The most distinctive residue of this site is a glycine that closes a helix near the target's C-terminus, where the absence of a side chain leaves the backbone unusually open. The target is an ABM domain-containing protein from Actinomycetes, and the binder is a helical miniprotein of 74 residues.

Target sequence: MSTSQQIRGTARITIHEGRLEEFRRLAARCVEIVRAEEPGTLEYAFYLDADGTHWLVHERYRDSAAGLEHMDNIGALMEELSQVCTMTGEVCGTPSPELRAALEAGGVTVYEPADSAW

Starting binder: MSEEEEEEREEFREAAYRIVREFFRKRHPRMSDELVERLIRRFYRLAERGLGYEFAIQFYRLMRRLEEEVEEER

Computed backbone of the complex, before any changes:
Amino acid sequence: MSTSQQIRGTARITIHEGRLEEFRRLAARCVEIVRAEEPGTLEYAFYLDADGTHWLVHERYRDSAAGLEHMDNIGALMEELSQVCTMTGEVCGTPSPELRAALEAGGVTVYEPADSAW
Amino acid sequence: MSEEEEEEREEFREAAYRIVREFFRKRHPRMSDELVERLIRRFYRLAERGLGYEFAIQFYRLMRRLEEEVEEER
């Protein structure tokens, strides 16, 4: 099974003071959407530090179309999330032109595949 | 506002201008200058909250919505 089309992303999240509970509720809604509607999202996993102030989300999409579908599905929730946290990140893979343009517009660095020990 | 912060805001503005000009003009060549300026202003306001995934997502959603509106007018 080729993974050459897969898009990996990491989101780094800083929770605004006093907003952890609201962030958790919004994040849970994102997870529900991914589970129900996104068979092309292969990984969508949240991790947190000891006090829950900094979170990481690891994302993996079957291809660029799946990544764009995810962007479309969670857009409204992302607007709400922007009120309770700051989110940055990086993407690994070779995105389609449409996906690359969106990522570059947001200042999300895209790293192309190089070598791997598989 | 520090000099570094002001320089970053200018870079955001220039990126937004280039993106709007390159994508929307190329895909919708009859888009009016007035609409282009409104899109630039919207992207600039988004950039004030910081770049990152939210900006990328909202840019994509605006692109898709605009393309749907153009298709409906044909």
């Amino acid at each position: 099974m080729s993974t050459s089309q897969q898009i990996r992303g990491t989101a780094r999240i800083t929770i605004h003071e006093g907003r952890l509970e609201e962030f958790r509720r919004l994040a849970a809604r994102c997870v529900e959407i991914v589970r129900a509607e996104e068979p092309g999202t292969l990984e969508y996993a949240f991790y947190l530090d000891a006090d829950g102030t900094h979170w990481l989300v690891h994302e993996r999409y079957r291809d660029s179309a799946a990544g764009l579908e995810h962007m479309d599905n969670i857009g409204a929730l992302m607007e709400e999330l922007s009120q309770v946290c700051t989110m940055t990140g990086e993407v690994c893979g070779t995105p389609s032109p449409e996906l690359r343009a969106a990522l570059e517009a947001g200042g999300v660095t895209v790293y192309e595949p190089a070598d791997s020990a598989w | 506002m520090s000099e570094e912060e002001e320089e970053e805001r200018e870079e955001f503005r220039e990126a937004a201008y280039r993106i709007v000009r390159e994508f929307f003009r190329k895909r919708h060549p009859r888009m009016s200058d007035e609409l282009v300026e409104r899109l630039i202003r919207r992207f600039y306001r988004l950039a004030e909250r910081g770049l990152g995934y939210e900006f990328a997502i909202q840019f994509y959603r605006l692109m898709r919505r605009l393309e749907e509106e153009v298709e409906e007018e044909r």

All structures and binding outcomes here are computational estimates, and none has been measured. Every substitution is in the binder, and each variant is built on and compared with the template, meaning the best design so far. The first template is the starting binder, which the modelling cannot place on the target with confidence.

## Variant 1: positions 23, 52 and 60

Consider Phe23Arg, Gly52Trp and Tyr60Asn, which together are predicted to worsen binding. They put a charge in helix 1, add a bulky ring to the loop before helix 3, and remove a ring from helix 3. Neither design docks reliably, so there are no contacts to explain the difference.

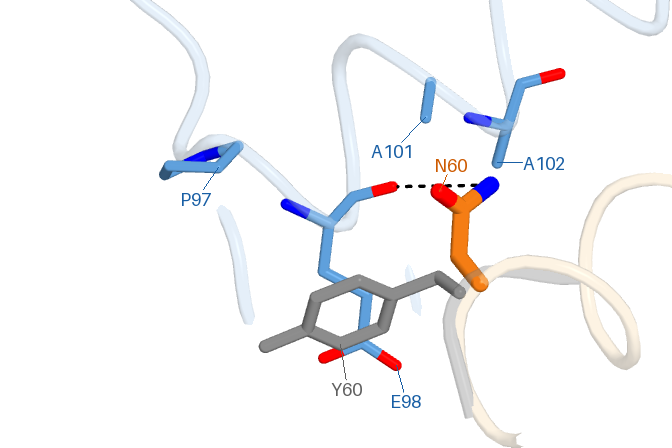
Tyr60Asn near target Pro97, Glu98, Ala101 and Ala102, with the old binder overlaid on the new pose (old side chain gray, new one orange, target residues blue). Here and below, any dashes link polar atoms that lie close in one sampled model; the text follows the consensus of the predictions, so the two can differ.

## Variant 2: positions 46, 49 and 64

The Leu46Met, Arg49Lys and Arg64Lys variant is predicted to bind less avidly than the template. The changes, two in helix 2 and one in helix 3, are conservative and preserve charge. The binder's position remains uncertain, leaving the cause open.

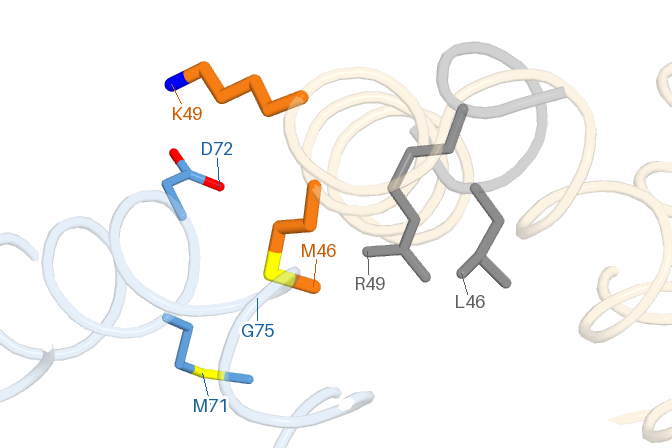
Arg49Lys and Leu46Met near target Met71, Asp72 and Gly75, with the old binder overlaid on the new pose.

## Variant 3: positions 54, 58 and 59

As for Glu54Lys, Gln58Lys and Phe59Met, the set seems to hurt predicted binding. Helix 3 becomes more positive and loses an aromatic ring, but without a trustworthy complex neither change can be blamed.

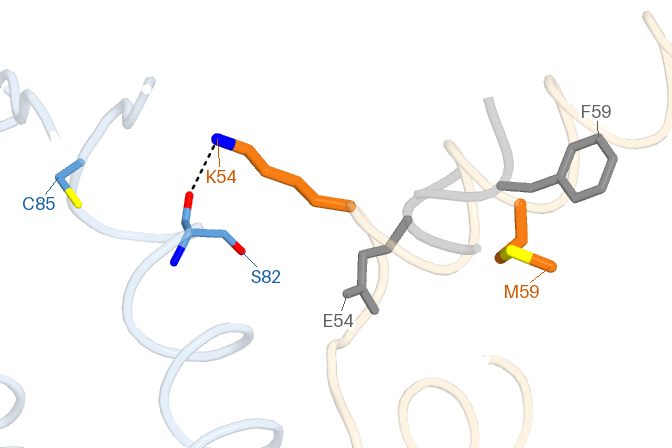
Glu54Lys and Phe59Met near target Ser82 and Cys85, with the old binder overlaid on the new pose.

## Variant 4: position 60

Consider Tyr60Lys, which on its own is expected to weaken binding. A flexible, charged chain replaces the ring in helix 3, and again no dependable pose emerges to show why that matters.

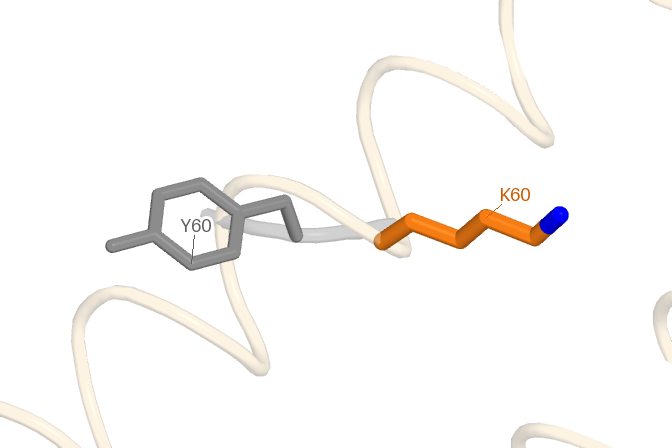
Tyr60Lys, with the old binder overlaid on the new pose and no target residue near enough to draw.

## Variant 5: positions 54, 60 and 64

The Glu54His, Tyr60Met and Arg64His variant is expected to bind less well than the template. Helix 3 gives up two charged side chains and its tyrosine at 60, and its placement is still unresolved. The starting binder remains the template.

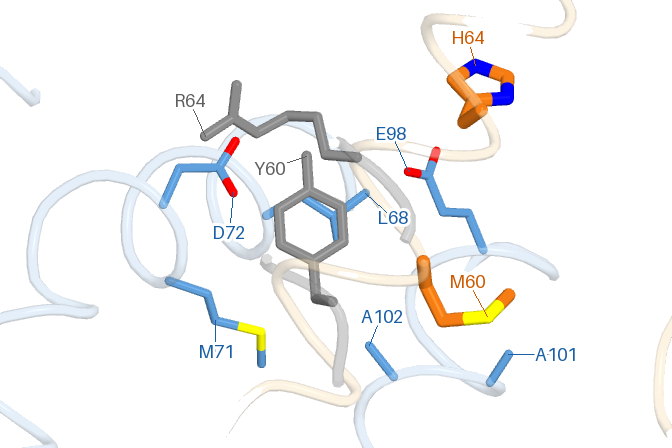
Tyr60Met and Arg64His with target Leu68, Met71, Asp72, Glu98, Ala101 and Ala102.

## Variant 6: positions 51, 55 and 61

Taken together, Leu51Pro, Phe55Ser and Arg61Lys seem to help predicted binding greatly, and the binder now docks in a credible way. Pro51, in the loop, grazes target Thr88, Gly106 and Gly107. In helix 3, Ser55 just reaches target Gly106, while Lys61 rests against target Gly75.

These contacts are modest for so large a gain. Proline may stiffen the loop, and losing the bulky phenylalanine may let helix 3 approach Gly106, but no variant separates these effects. All three substitutions enter the template.

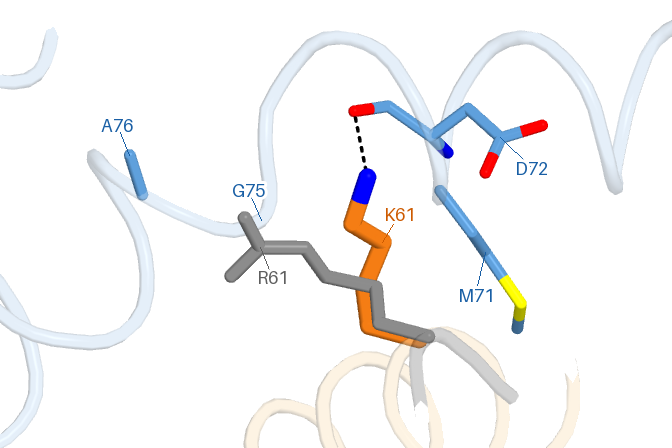
Arg61Lys with target Met71, Asp72, Gly75 and Ala76.

## Variant 7: position 59

Consider Phe59Gln, which is predicted to worsen binding sharply. In the template, this helix 3 phenylalanine lies against target Ala105 and Gly106, and with glutamine the binder has no settled position. Such small residues offer a shallow surface that a broad, nonpolar ring probably covers much better than a polar amide. Phe59 stays.

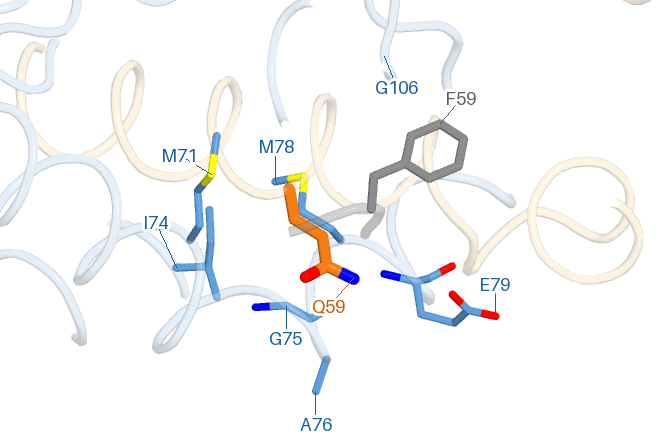
Phe59Gln overlaid on the earlier pose, with target Met71, Ile74, Gly75, Met78, Glu79 and Gly106 among the residues drawn.

## Variant 8: position 60

The Tyr60His variant is predicted to bind more avidly than the template. Tyr60 contacts target Leu68, Met71, Asp72 and Glu98, and hydrogen bonds to Asp72. Histidine keeps all of this except the Glu98 contact. Elsewhere, binder Lys61 gains a salt bridge to target Glu79, while binder Tyr53 loses a backbone hydrogen bond to target Met87.

The smaller ring may let helix 3 settle differently while still combining packing with hydrogen bonding. Asparagine, lysine and methionine lack such a ring, although they were tried only in binders with no reliable pose. His60 is carried forward.

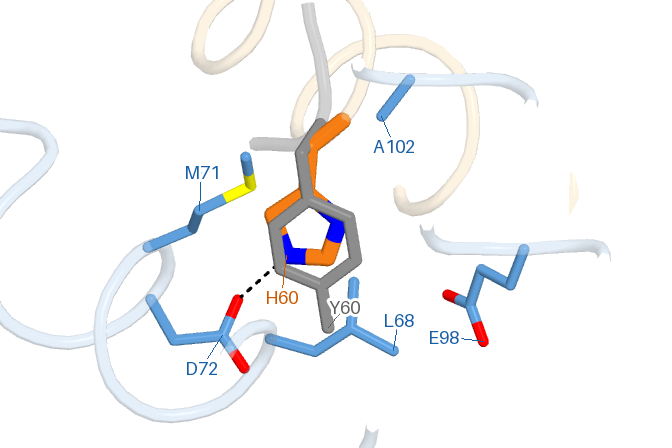
Tyr60His with target Leu68, Met71, Asp72, Glu98 and Ala102.

## Variant 9: positions 12, 53 and 61

The combination of Phe12Tyr, Tyr53Val and Lys61Arg seems to help modelled binding a great deal. In helix 1, Tyr12 keeps the phenylalanine's contact with target Gly106 and adds a hydrogen bond to the backbone of Ala105. Arg61 preserves the salt bridge to target Glu79, and also leans on Gly75 and hydrogen bonds to its backbone. Binder Gln58 gains a bond to that same backbone.

At the start of helix 3, Tyr53 had reached across target Thr10, Ala11, Met87, Thr88, Gly89, Val91 and Val108, hydrogen bonding to the backbones of Thr10 and Glu90. Valine touches only Met87 and Thr88, but the backbone bond to the Met87 strand returns. Binder Phe23, Ser55 and Ile57 lose contact with target Pro97, Gly106 and Ile74, respectively.

Well-placed hydrogen bonds may outweigh the lost surface, though the credit cannot be divided among the substitutions. All three join the template.

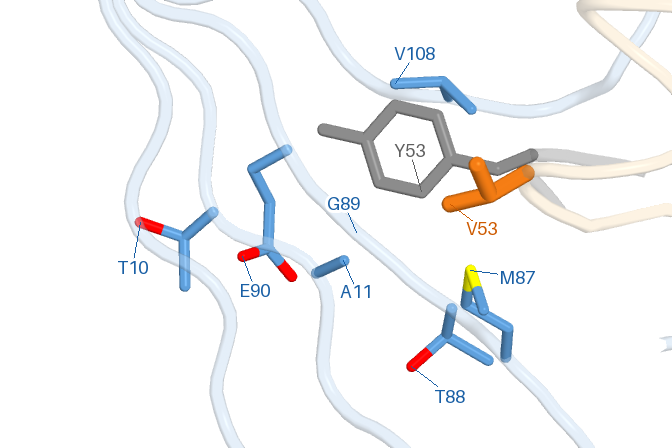
Tyr53Val with target Thr10, Ala11, Met87, Thr88, Gly89, Glu90 and Val108.

## Variant 10: positions 16, 51 and 61

Consider Ala16Thr, Pro51Glu and Arg61Lys, which jointly are expected to make binding much worse. No convincing pose survives. Ala16, in helix 1, sits against target Ala105, where a branched threonine may not fit. Pro51 only brushes target Gly106 and Gly107, so its replacement may matter more through loop shape. Lysine removes the guanidinium group that suits bonding to both target Gly75 and Glu79, but earlier templates dock with Lys61, so it is unlikely to be the whole explanation.

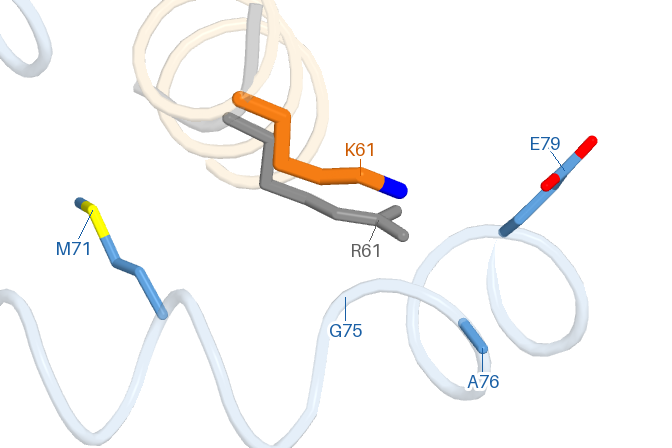
Arg61Lys with target Met71, Gly75, Ala76 and Glu79.

## Variant 11: positions 19, 51 and 64

The Ile19Val, Pro51Leu and Arg64Leu variant is predicted to bind far less avidly than the template, and its docking becomes unreliable. Valine shortens the helix 1 side chain that nestles against target Ala101, Glu104 and Ala105. Leucine at 64 cannot make the arginine's salt bridges to target Asp72 and Glu98, and the loop again loses its proline. Any of these could contribute.

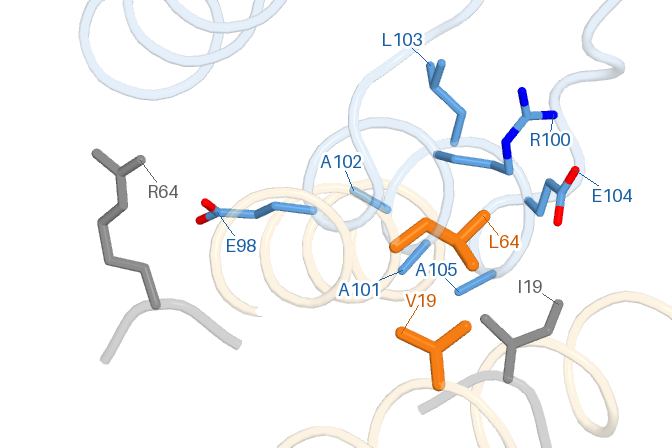
Ile19Val and Arg64Leu overlaid on the earlier pose, with target Glu98, Ala101, Glu104 and Ala105 among the residues drawn.

## Variant 12: position 52

Gly52Tyr seems to hurt predicted binding badly. The loop glycine makes a backbone-to-backbone hydrogen bond with target Gly106, whereas the tyrosine variant cannot be placed with confidence. That close approach probably leaves little room for a ring, or needs backbone angles that glycine adopts most easily. Gly52 is retained.

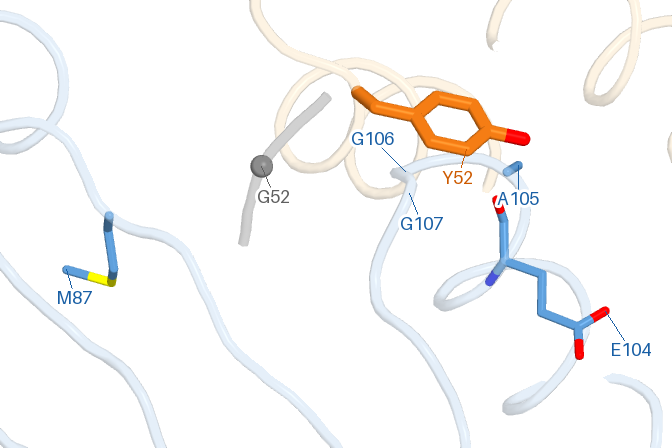
Gly52Tyr overlaid on the earlier pose, with target Met87, Glu104, Ala105, Gly106 and Gly107.

## Variant 13: position 57

Consider Ile57Leu, which is predicted to cause a large loss of binding. Ile57, in helix 3, fits against target Met71 and Met78, and with leucine the pose is no longer dependable. The two side chains have the same size and similar hydrophobicity, so the position of the branch appears to matter against these methionines.

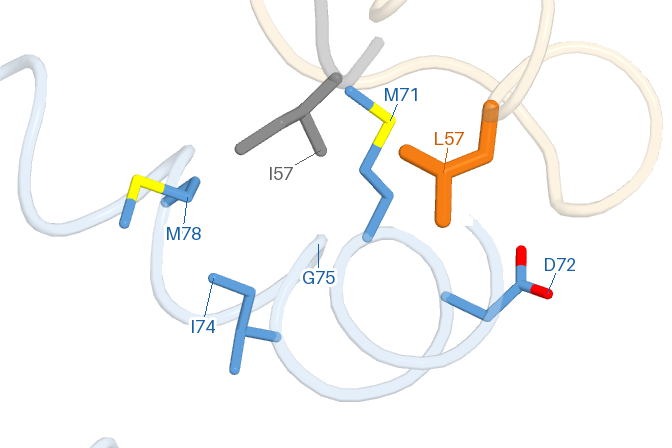
Ile57Leu overlaid on the earlier pose, with target Met71, Asp72, Ile74, Gly75 and Met78.

## Variant 14: position 64

The Arg64Tyr variant is expected to bind much more weakly than the template, and it too lacks a well-defined pose. Arginine bridges target Asp72 and Glu98, acidic residues on separate helices, and a neutral ring cannot supply that charge. The earlier lysine, histidine and leucine substitutions also belong to variants that fare worse, though always alongside other changes.

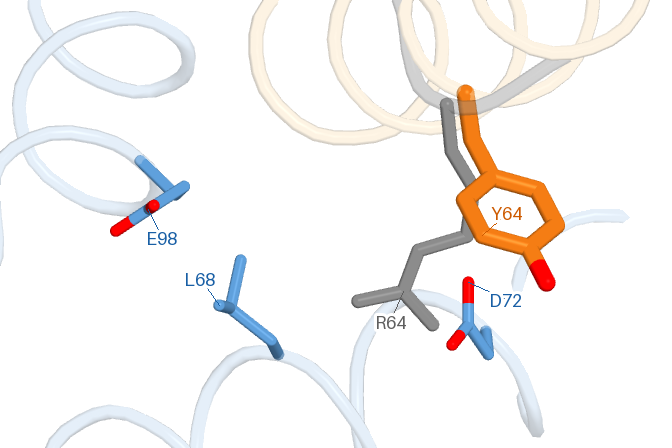
Arg64Tyr with target Leu68, Asp72 and Glu98.

## Variant 15: position 19

Ile19Leu seems to cost a great deal of predicted binding. The binder still docks, but where isoleucine meets target Ala101, Glu104 and Ala105, leucine meets only Glu104. Binder His60 also stops packing against target Asp72. Isoleucine's branch near the backbone probably fills the space over the alanines better, so the template keeps it.

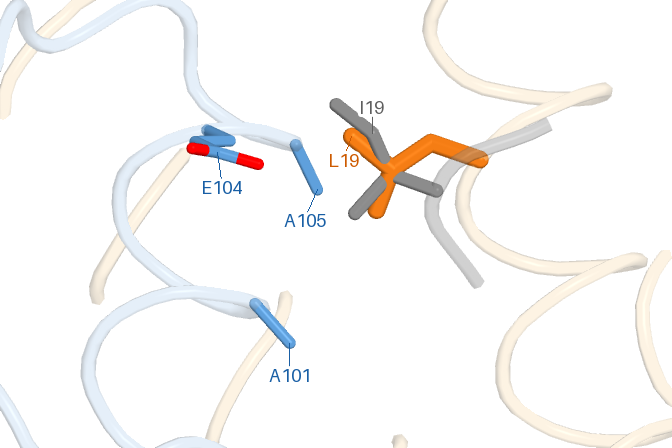
Ile19Leu with target Ala101, Glu104 and Ala105.

## Variant 16: position 49

Consider Arg49Tyr, which is expected to worsen binding substantially. This helix 2 position lies at the rim: arginine skims target Ser82, and tyrosine skims target Glu79 instead. Binder Phe23 even regains contact with target Pro97. The contacts do not account for the drop, although losing a positive charge near an acidic surface could play a part.

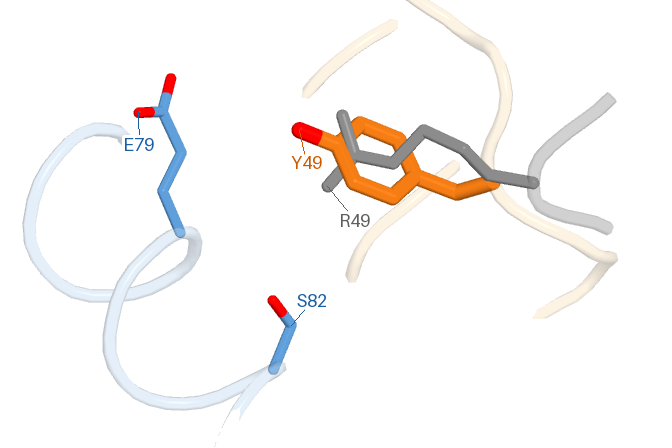
Arg49Tyr with target Glu79 and Ser82.

## Variant 17: positions 23, 53 and 54

The Phe23Leu, Val53Tyr and Glu54Ser variant is predicted to bind far less avidly than the template. Leu23 keeps target Ala101 but loses Glu98, and Ser54 keeps target Met78 but loses Ser82. Binder Ala16 and His60 lose their packing against target Ala105 and Asp72, respectively.

Tyr53 spreads over target Thr10, Ala11, Met87 to Gly89, Val91 and Val108, and hydrogen bonds to the Glu90 backbone. It also keeps the backbone bond to Met87, which therefore does not require valine. The larger footprint evidently fails to offset the losses, but this combination cannot show that tyrosine itself is harmful.

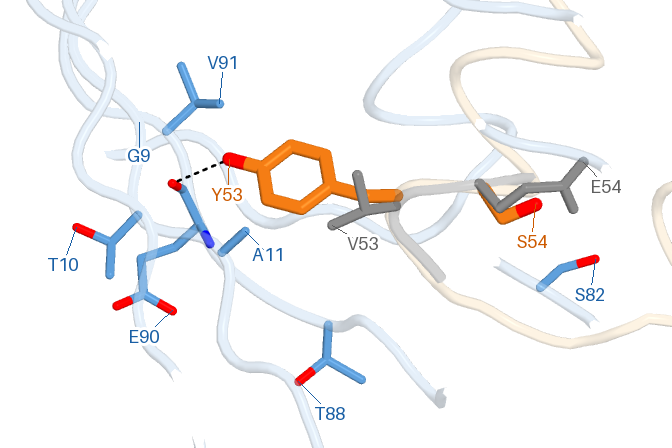
Val53Tyr and Glu54Ser with target Thr10, Ala11, Ser82, Thr88, Glu90 and Val91 among the residues drawn.

## The best design and what the target favors

The best design overall is variant 9, which has a confidently modelled interface and is predicted to bind far better than the starting binder. It carries Phe12Tyr, Leu51Pro, Tyr53Val, Phe55Ser and Tyr60His, with position 61 back at its original arginine.

Final binder: MSEEEEEEREEYREAAYRIVREFFRKRHPRMSDELVERLIRRFYRLAERGPGVESAIQFHRLMRRLEEEVEEER

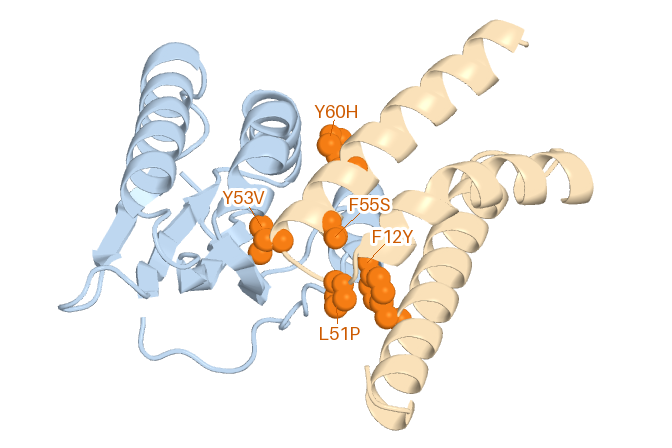
The whole final complex, with the target pale blue, the binder pale orange and side chains that differ from the start as orange spheres.

The predictions favor a close fit around the target helix ending at Gly106. On the binder, that means a backbone-bonding glycine at 52, a nonpolar ring at 59 and isoleucine at 19, each supported by a single substitution. Tyr12, a small Ala16, Phe23, Ala56 and Met63 complete this surface, while Pro51 and a small Ser55 accompany the arrival of a credible pose. These roles are less certain because none is tested alone.

Along the target's Leu68 to Ser82 stretch, the models prefer binder isoleucine at 57 against the methionines, histidine at 60 beside Asp72, and arginine at 64 between Asp72 and Glu98. Binder Gln58 and Arg61 hydrogen bond to the target's Gly75 backbone, with Arg61 also pairing with Glu79. Binder Glu54 rests on target Met78 and Ser82, and Val53 meets the Met87 strand backbone to backbone.

The predictions argue against bulk at binder position 52, a polar amide at 59, tyrosine in place of the arginines at 49 and 64, and treating leucine as interchangeable with isoleucine at 19 or 57.